# Shaping a nanobody against a BolA family regulator

The target is a BolA family transcriptional regulator from Alphaproteobacteria.

Target sequence: MSAMAAAIETKLREAFAPQSLIVRDVSANHAGHAGARPGGQTHFEVEIACAAFNGLNRLAMHRAVMGQLDDEFAGTLHALNIKAKGVTED

Starting nanobody, numbered sequentially along the chain: QVQLVESGGGSVQAGGSLRLSCAASGYTDGIVAMAWFRQAPGKGDERVAVIVIRSGKTNYADSVKGRFTISQDNAKNTVYLQMNSLKPEDTALYYCASLDLDGNNVAYSNWGQGTQVTVSS

In silico complex, binder last:
């Protein structure tokens, strides 16, 4: 697990105590794109399910996730795919 | 859709200063960060500065740290790049980009056309 992946996981666990969390470094799949660099750590996927998202629409859930990652977006995080949901219903 | 328009480029002698502007219009609520990139002839793109819009947190490429400052005026949906102590190696096409939320993805998806900066010795 890369240092960026660990940082994302730590921040999201501290903020939301999620019932499930998956953080994937997918930077190798995007080599050669703008923002790609040697060493990677630029492209990530997050799947997160937590009770804190219950009742939020998709935009609100995405903004909650993004709001924890200011340091990362100022760093090497150039792309993030977010799949977020609550834990009681869709 | 976000549209980005740069201004403020031009020619300057080494040691001089320029201030670039990047005005965003359209649907700006999804913008997470704004960045300045540059491309010199025969070279790849370099992100020289970034600002996270919500927090104001910034970062810089090592090649410009201490000389360039990115800032924002959220009332005008505009970011600026103050470039001081310019060197001939800073000569490049400078363009802004926005890091946007679109569906499930956050990525650099809007790019300006660029403004040329030329630094002569």
């Amino acid at each position: 697990m890369s240092a960026m992946a660990a940082a994302i996981e730590t921040k999201l666990r501290e903020a939301f105590a999620p019932q499930s969390l998956i953080v994937r470094d997918v930077s190798a799949n995007h080599a050669g794109h703008a923002g790609a660099r040697p060493g990677g750590q630029t492209h990530f996927e997050v799947e997160i399910a937590c009770a804190a998202f219950n009742g939020l629409n998709r935009l609100a859930m995405h903004r909650a996730v993004m709001g924890q990652l200011d340091d990362e977006f100022a760093g090497t995080l150039h792309a993030l795919n977010i799949k977020a949901k609550g834990v009681t219903e869709d | 859709q976000v549209q980005l328009v740069e201004s403020g480029g031009g020619s300057v002698q080494a040691g001089g200063s320029l201030r670039l502007s990047c005005a965003a219009s359209g649907y700006t609520d999804g913008i997470v960060a704004m960045a300045w990139f540059r491309q010199a002839p025969g070279k790849g793109d370099e992100r020289v500065a970034v600002i996270v819009i919500r927090s104001g947190k910034t970062n810089y490429a090592d090649s410009v740290k201490g000389r360039f400052t990115i800032s924002q005026d959220n009332a005008k949906n505009t970011v600026y790049l103050q470039m001081n102590s310019l060197k001939p190696e800073d000569t490049a096409l400078y363009y802004c980009a926005s890091l946007d939320l679109d569906g499930n993805n956050v990525a650099y998806s809007n790019w300006g056309q660029g403004t040329q900066v030329t630094v002569s010795s």

All structures and effects on binding described here are computed predictions, not measurements.

## The CDR3 edge and the tip of CDR2

The first step, A107S in the binder's CDR3, is predicted to improve binding. Serine, like alanine, only grazes target H78 and A79, while binder W111 loses its contact with target A34. These contacts do not explain the gain. The variant becomes the current lead.

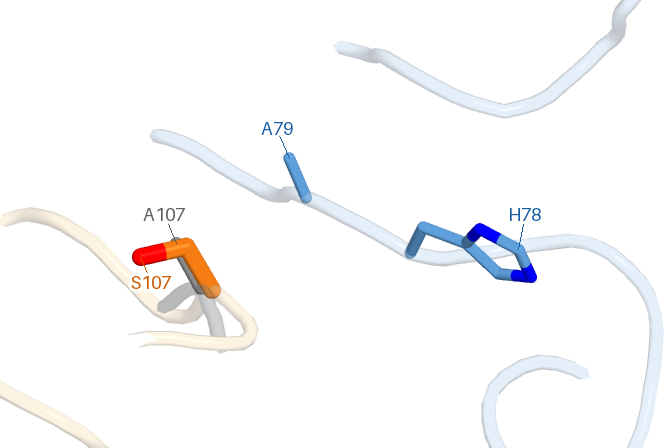
A107S beside target H78 and A79, with the old side chain in gray, the new one in orange and target residues in blue. In every panel, a dashed line is a polar contact in that particular model; the text goes by what most predictions agree on, which may be fewer bonds.

Benchmarked against the current lead, R54S+S107A ranks lower for predicted binding. In CDR2, R54 forms a salt bridge with target D70 and a hydrogen bond to the backbone of target G67, whereas serine scarcely reaches D70. S107A also undoes the previous gain, so the loss cannot be assigned to position 54 alone. The lead stands.

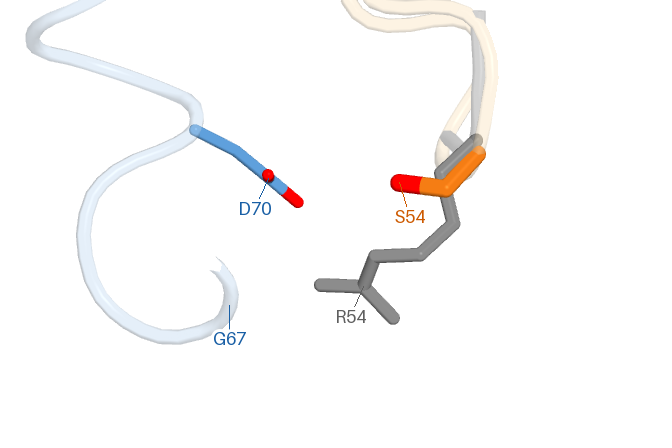
R54S beside target G67 and D70.

The binder with R54S+L99Q+S107E is expected to roughly match the current lead. In CDR3, Q99 keeps leucine's contact with target F73 and adds hydrogen bonds to the target backbone at L77 and H78, while E107 rests on target A79. These additions may offset the loss of the R54 contacts and of binder R47's hydrogen bond to target H78. The variant is set aside.

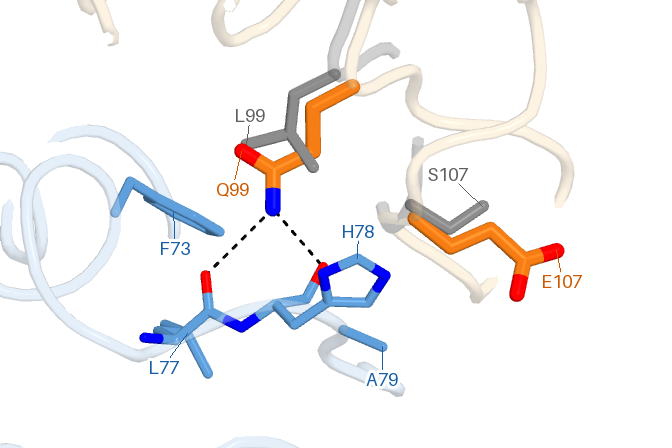
L99Q+S107E beside target F73, L77, H78 and A79.

## The hydrophobic patch around target M66 and F73

For V32M+N105F+V106M, the prediction is severely impaired binding. Binder V32 in CDR1 and V106 in CDR3 both lie against target M66 and F73. V106 also pairs its backbone with target L80, and binder N105 hydrogen-bonds to target N81. The variant cannot be placed reliably, so its contacts are unknown, though three larger side chains may crowd a close fit. None is kept.

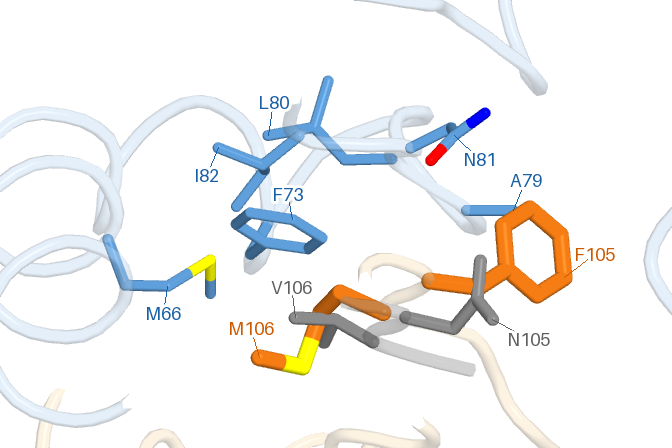
V106M+N105F with target M66, F73, A79, L80, N81 and I82.

Set against the current lead, R54S+L99M ranks higher for modelled binding. Binder M99 reaches target H78 as well as F73, and binder K57, N104 and S107 gain packing against target D70, I82 and A79, respectively. Several contacts disappear, including the R54 salt bridge and binder L101's contact with target M66. Flexible, nonpolar methionine is a plausible source of the gain, although it is never tested alone. Both substitutions are carried forward.

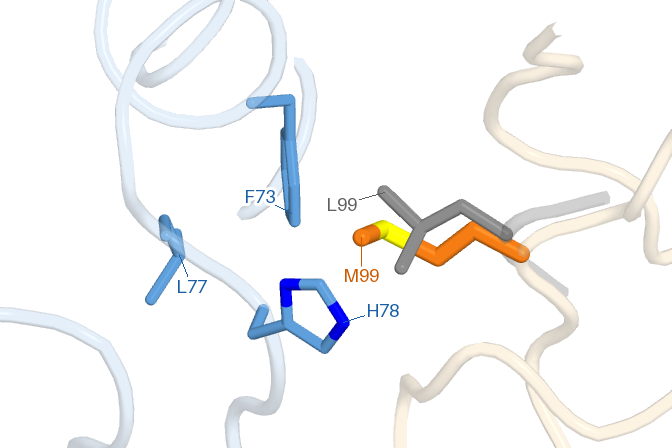
L99M beside target F73, L77 and H78.

The binder with V32W+N59L+M99N is predicted to fall far short of the current lead. No dependable bound structure emerges, so only the old contacts offer clues. Tryptophan may be too large for valine's place against target M66 and F73, leucine lacks the amide with which N59 can bond to the backbone of target A74, and asparagine is shorter and more polar than methionine. All three are dropped.

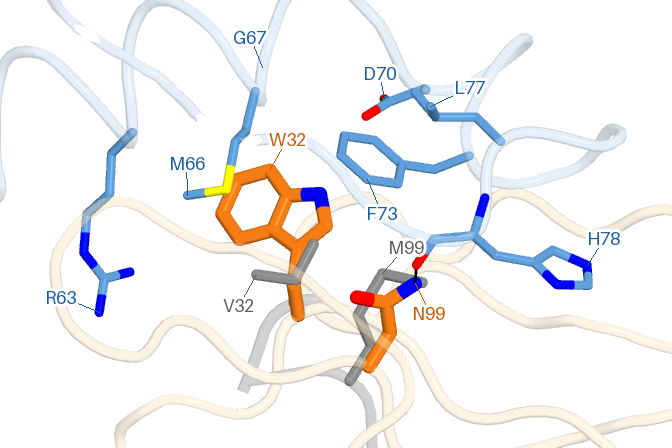
V32W+M99N with target R63, M66, G67, D70, F73, L77 and H78.

## CDR3 between the target's helix and strand

Modelling L101Y+S107G+Y108K gives sharply impaired binding. Binder Y101 extends leucine's contact with target H62 to L59 and M66 and adds a hydrogen bond to H62. However, G107 gives up packing on target A79, K108 loses tyrosine's hold on target H78, and binder V32 no longer rests on target M66. The losses may outweigh the additions, and glycine may loosen the loop. The lead is unchanged.

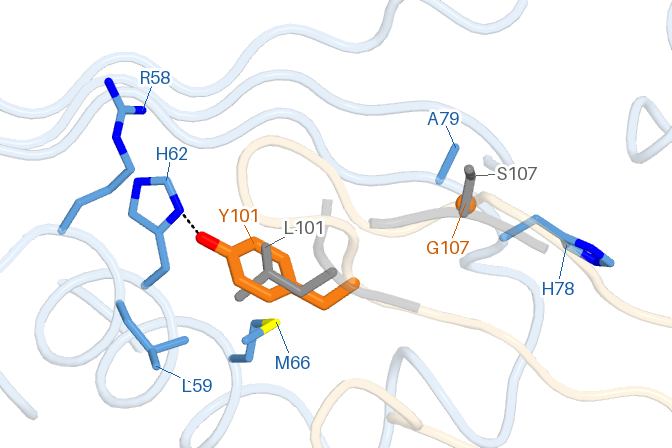
L101Y+S107G beside target R58, L59, H62, M66, H78 and A79.

## CDR2 and CDR1 along the helical face

Compared with the current lead, K57R ranks about equally for predicted binding. Arginine preserves this CDR2 position's salt bridge to target D71 and its packing on D70 and A74, losing only the packing on D71. Either long, positive side chain appears to suit this acidic patch. Lysine stays.

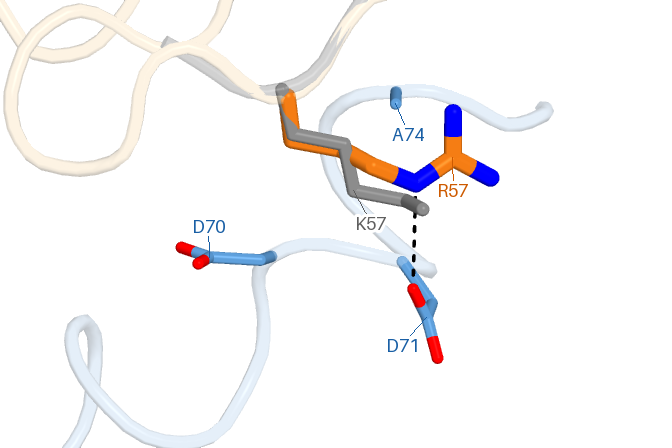
K57R beside target D70, D71 and A74.

The binder with V50A+K57N is expected to underperform the current lead by a wide margin. In CDR2, A50 hardly reaches target A74, which valine covers. N57 trades lysine's salt bridge and packing for a hydrogen bond to target D71, and binder N59 loses its bond to the A74 backbone. Lost charge pairing and looser packing could both contribute, and neither substitution is retained.

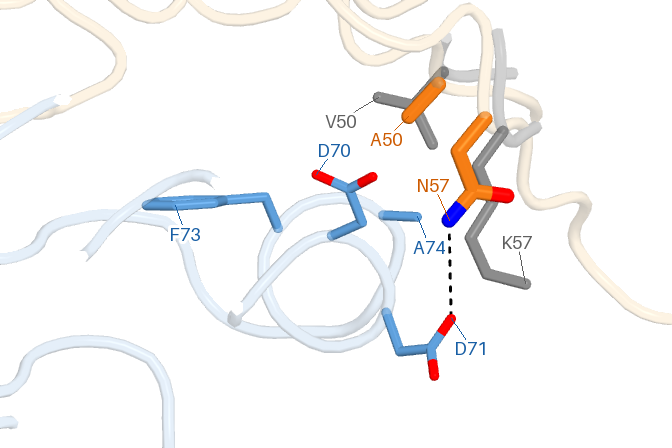
K57N+V50A beside target D70, D71, F73 and A74.

The computed result for T28I+G30L+S54W is improved binding. Where serine only brushes target D70, W54 lies against G67 and D70 and hydrogen-bonds to D70. A glycine leaves the helix surface open, which may suit a broad indole ring. In CDR1, position 28 still makes no lasting contact, and L30 just reaches target L59 and R63. The contacts point to tryptophan without isolating it, and all three substitutions enter the lead.

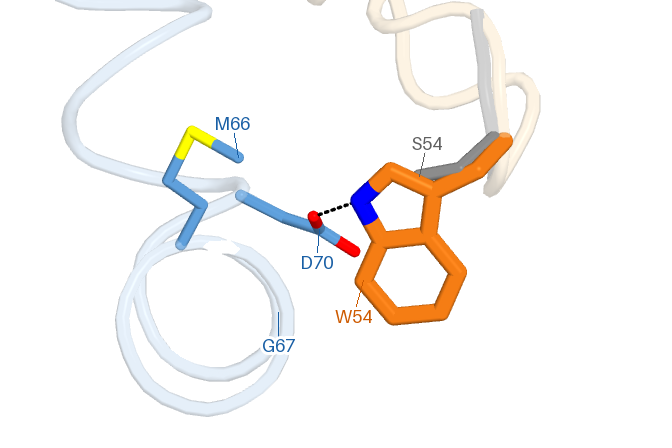
S54W beside target M66, G67 and D70.

Benchmarked against this lead, D29H ranks about the same for modelled binding. This CDR1 position keeps its backbone hydrogen bond to target R63, which probably explains why the side chain matters little. Aspartate remains.

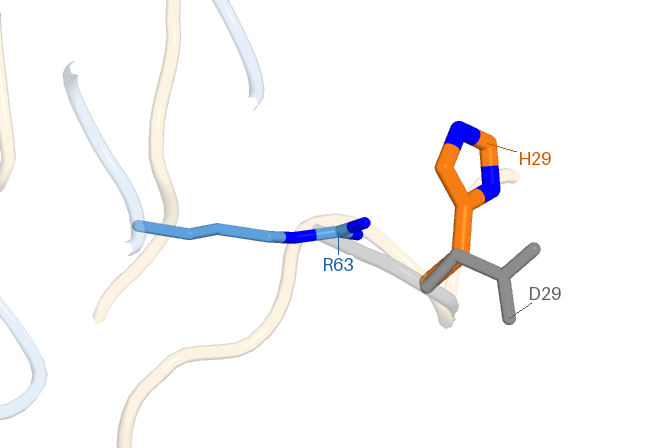
D29H beside target R63.

The binder with V32T is predicted to underperform the current lead. Threonine has nearly valine's shape and still meets target F73, but it loses the contact with M66. A hydroxyl in place of a methyl group seems poorly suited to this nonpolar surface, and valine is kept.

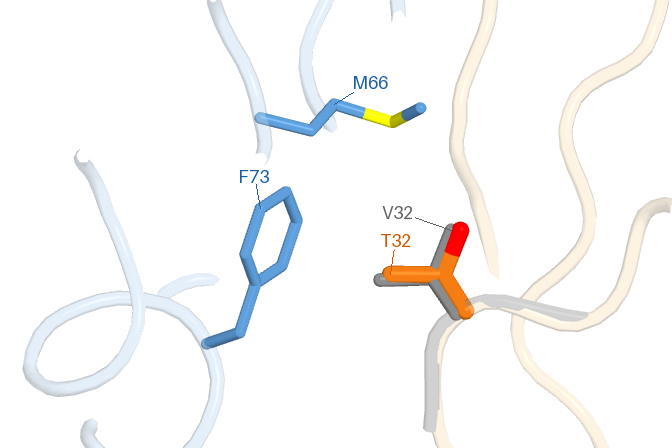
V32T beside target M66 and F73.

## Around target H62, H78 and A74

For L101T+N104S, the model indicates greatly impaired binding. Binder T101 exchanges packing on target H62 for a hydrogen bond and touches M66. Binder S104 keeps the bonds to target R58 and the I82 backbone and adds a backbone bond to N81, but loses asparagine's bond to H62 and its packing on I82. Binder G103 also gains a backbone bond to H62. The new polar contacts may be poor replacements for the lost packing, and the pair is discarded.

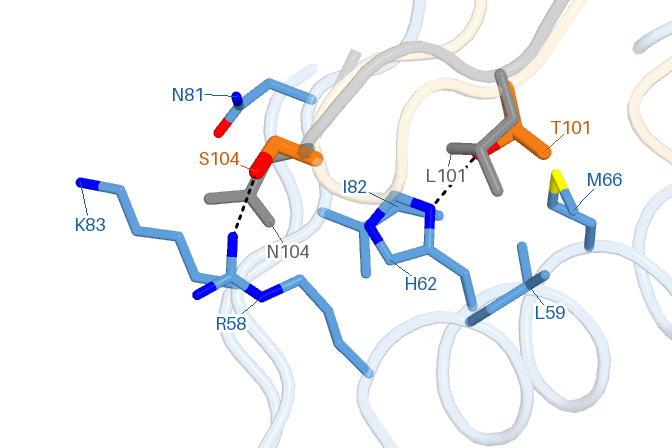
N104S+L101T beside target R58, L59, H62, M66, N81, I82 and K83.

Relative to the current lead, M99Y ranks far lower for predicted binding. Tyrosine retains packing on target F73 and H78 and even adds a hydrogen bond to the H78 backbone, so the contacts do not account for the drop. A rigid ring may fit badly where methionine can bend. M99 stays.

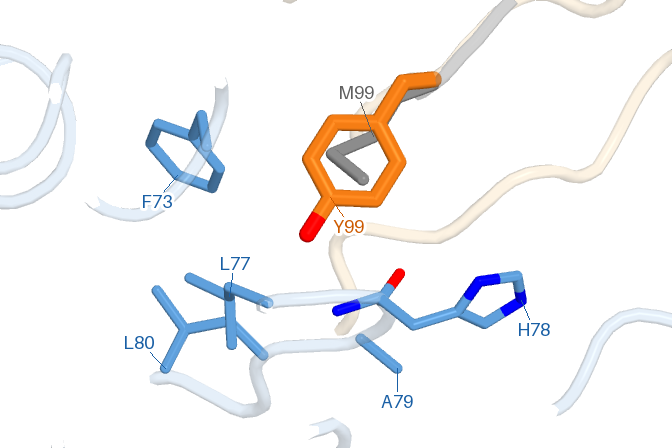
M99Y beside target F73, L77, H78, A79 and L80.

The binder with M99H is also expected to bind far more weakly than the current lead. Histidine makes the same contacts as tyrosine despite being smaller, suggesting that ring shape or polarity matters more than size alone. The earlier tolerance of flexible, polar glutamine, albeit alongside other substitutions, favors shape as the explanation. Methionine is again retained.

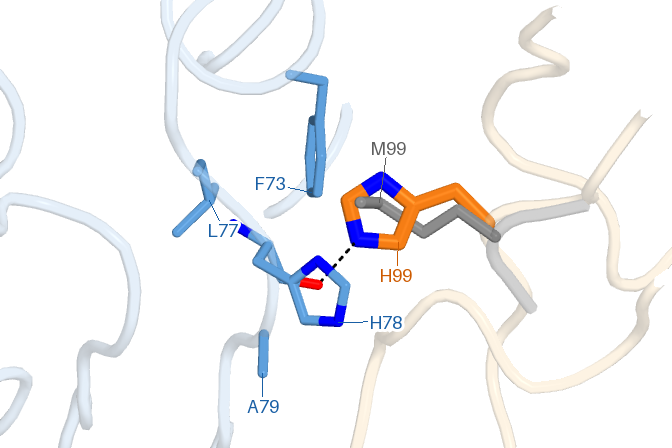
M99H beside target F73, L77, H78 and A79.

The prediction for L30I+N59T is impaired binding. Binder I30 loses leucine's faint contact with target L59 and R63, while T59 preserves both the packing on target A74 and the bond to its backbone. These small differences do not clearly explain the result, and neither substitution is adopted.

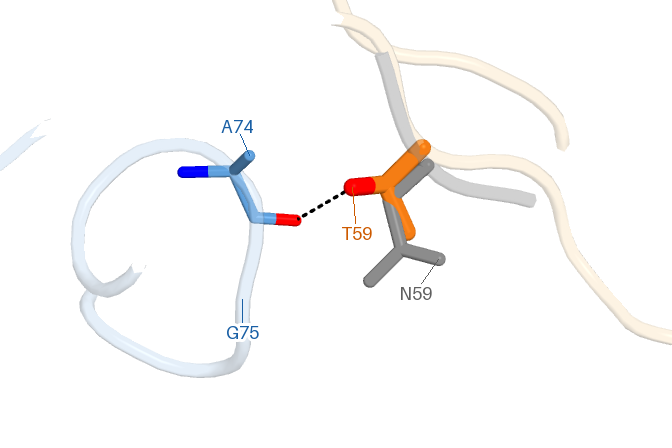
N59T beside target A74 and G75.

## The interface as a whole

The best design carries T28I+G30L+R54W+L99M+A107S relative to the start. It ranks far above the starting nanobody for predicted binding, and its interface is modelled with moderate confidence.

Final sequence: QVQLVESGGGSVQAGGSLRLSCAASGYIDLIVAMAWFRQAPGKGDERVAVIVIWSGKTNYADSVKGRFTISQDNAKNTVYLQMNSLKPEDTALYYCASMDLDGNNVSYSNWGQGTQVTVSS

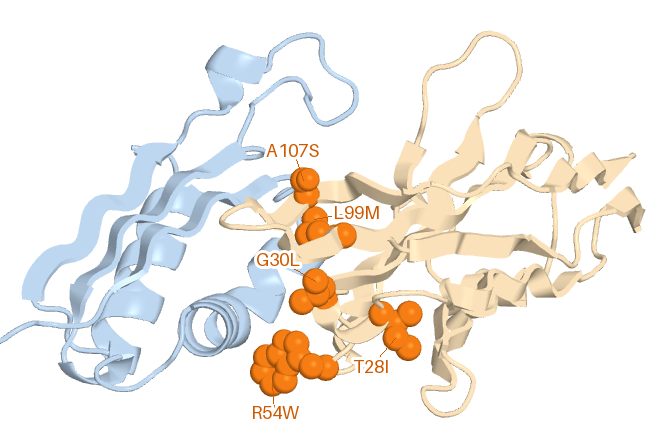
The final complex, with the target in pale blue, the binder in pale orange and side chains that differ from the start as orange spheres.

The predictions favor a closely fitted nonpolar center: compact valines at binder positions 32 and 106 against target M66 and F73, and flexible methionine at 99 against F73 and H78. Along the target strand, they favor keeping the backbone pairing of binder N104 and V106 with I82 and L80, supported by leucine at 101, asparagine at 105, serine at 107 and tyrosine at 108.

On the helical face, the favored binder places tryptophan at 54 over target G67 and D70, a long positive side chain at 57 beside target D71, and its own V50, V52 and N59 around target A74.

The predictions argue against a polar side chain at binder position 32 and rings at 99. With less certainty, since those substitutions come in groups, they also disfavor added bulk at 32, 105 and 106 and smaller side chains at 50, 57, 101 and 104. Extra hydrogen bonds alone are a poor guide to predicted binding at this site.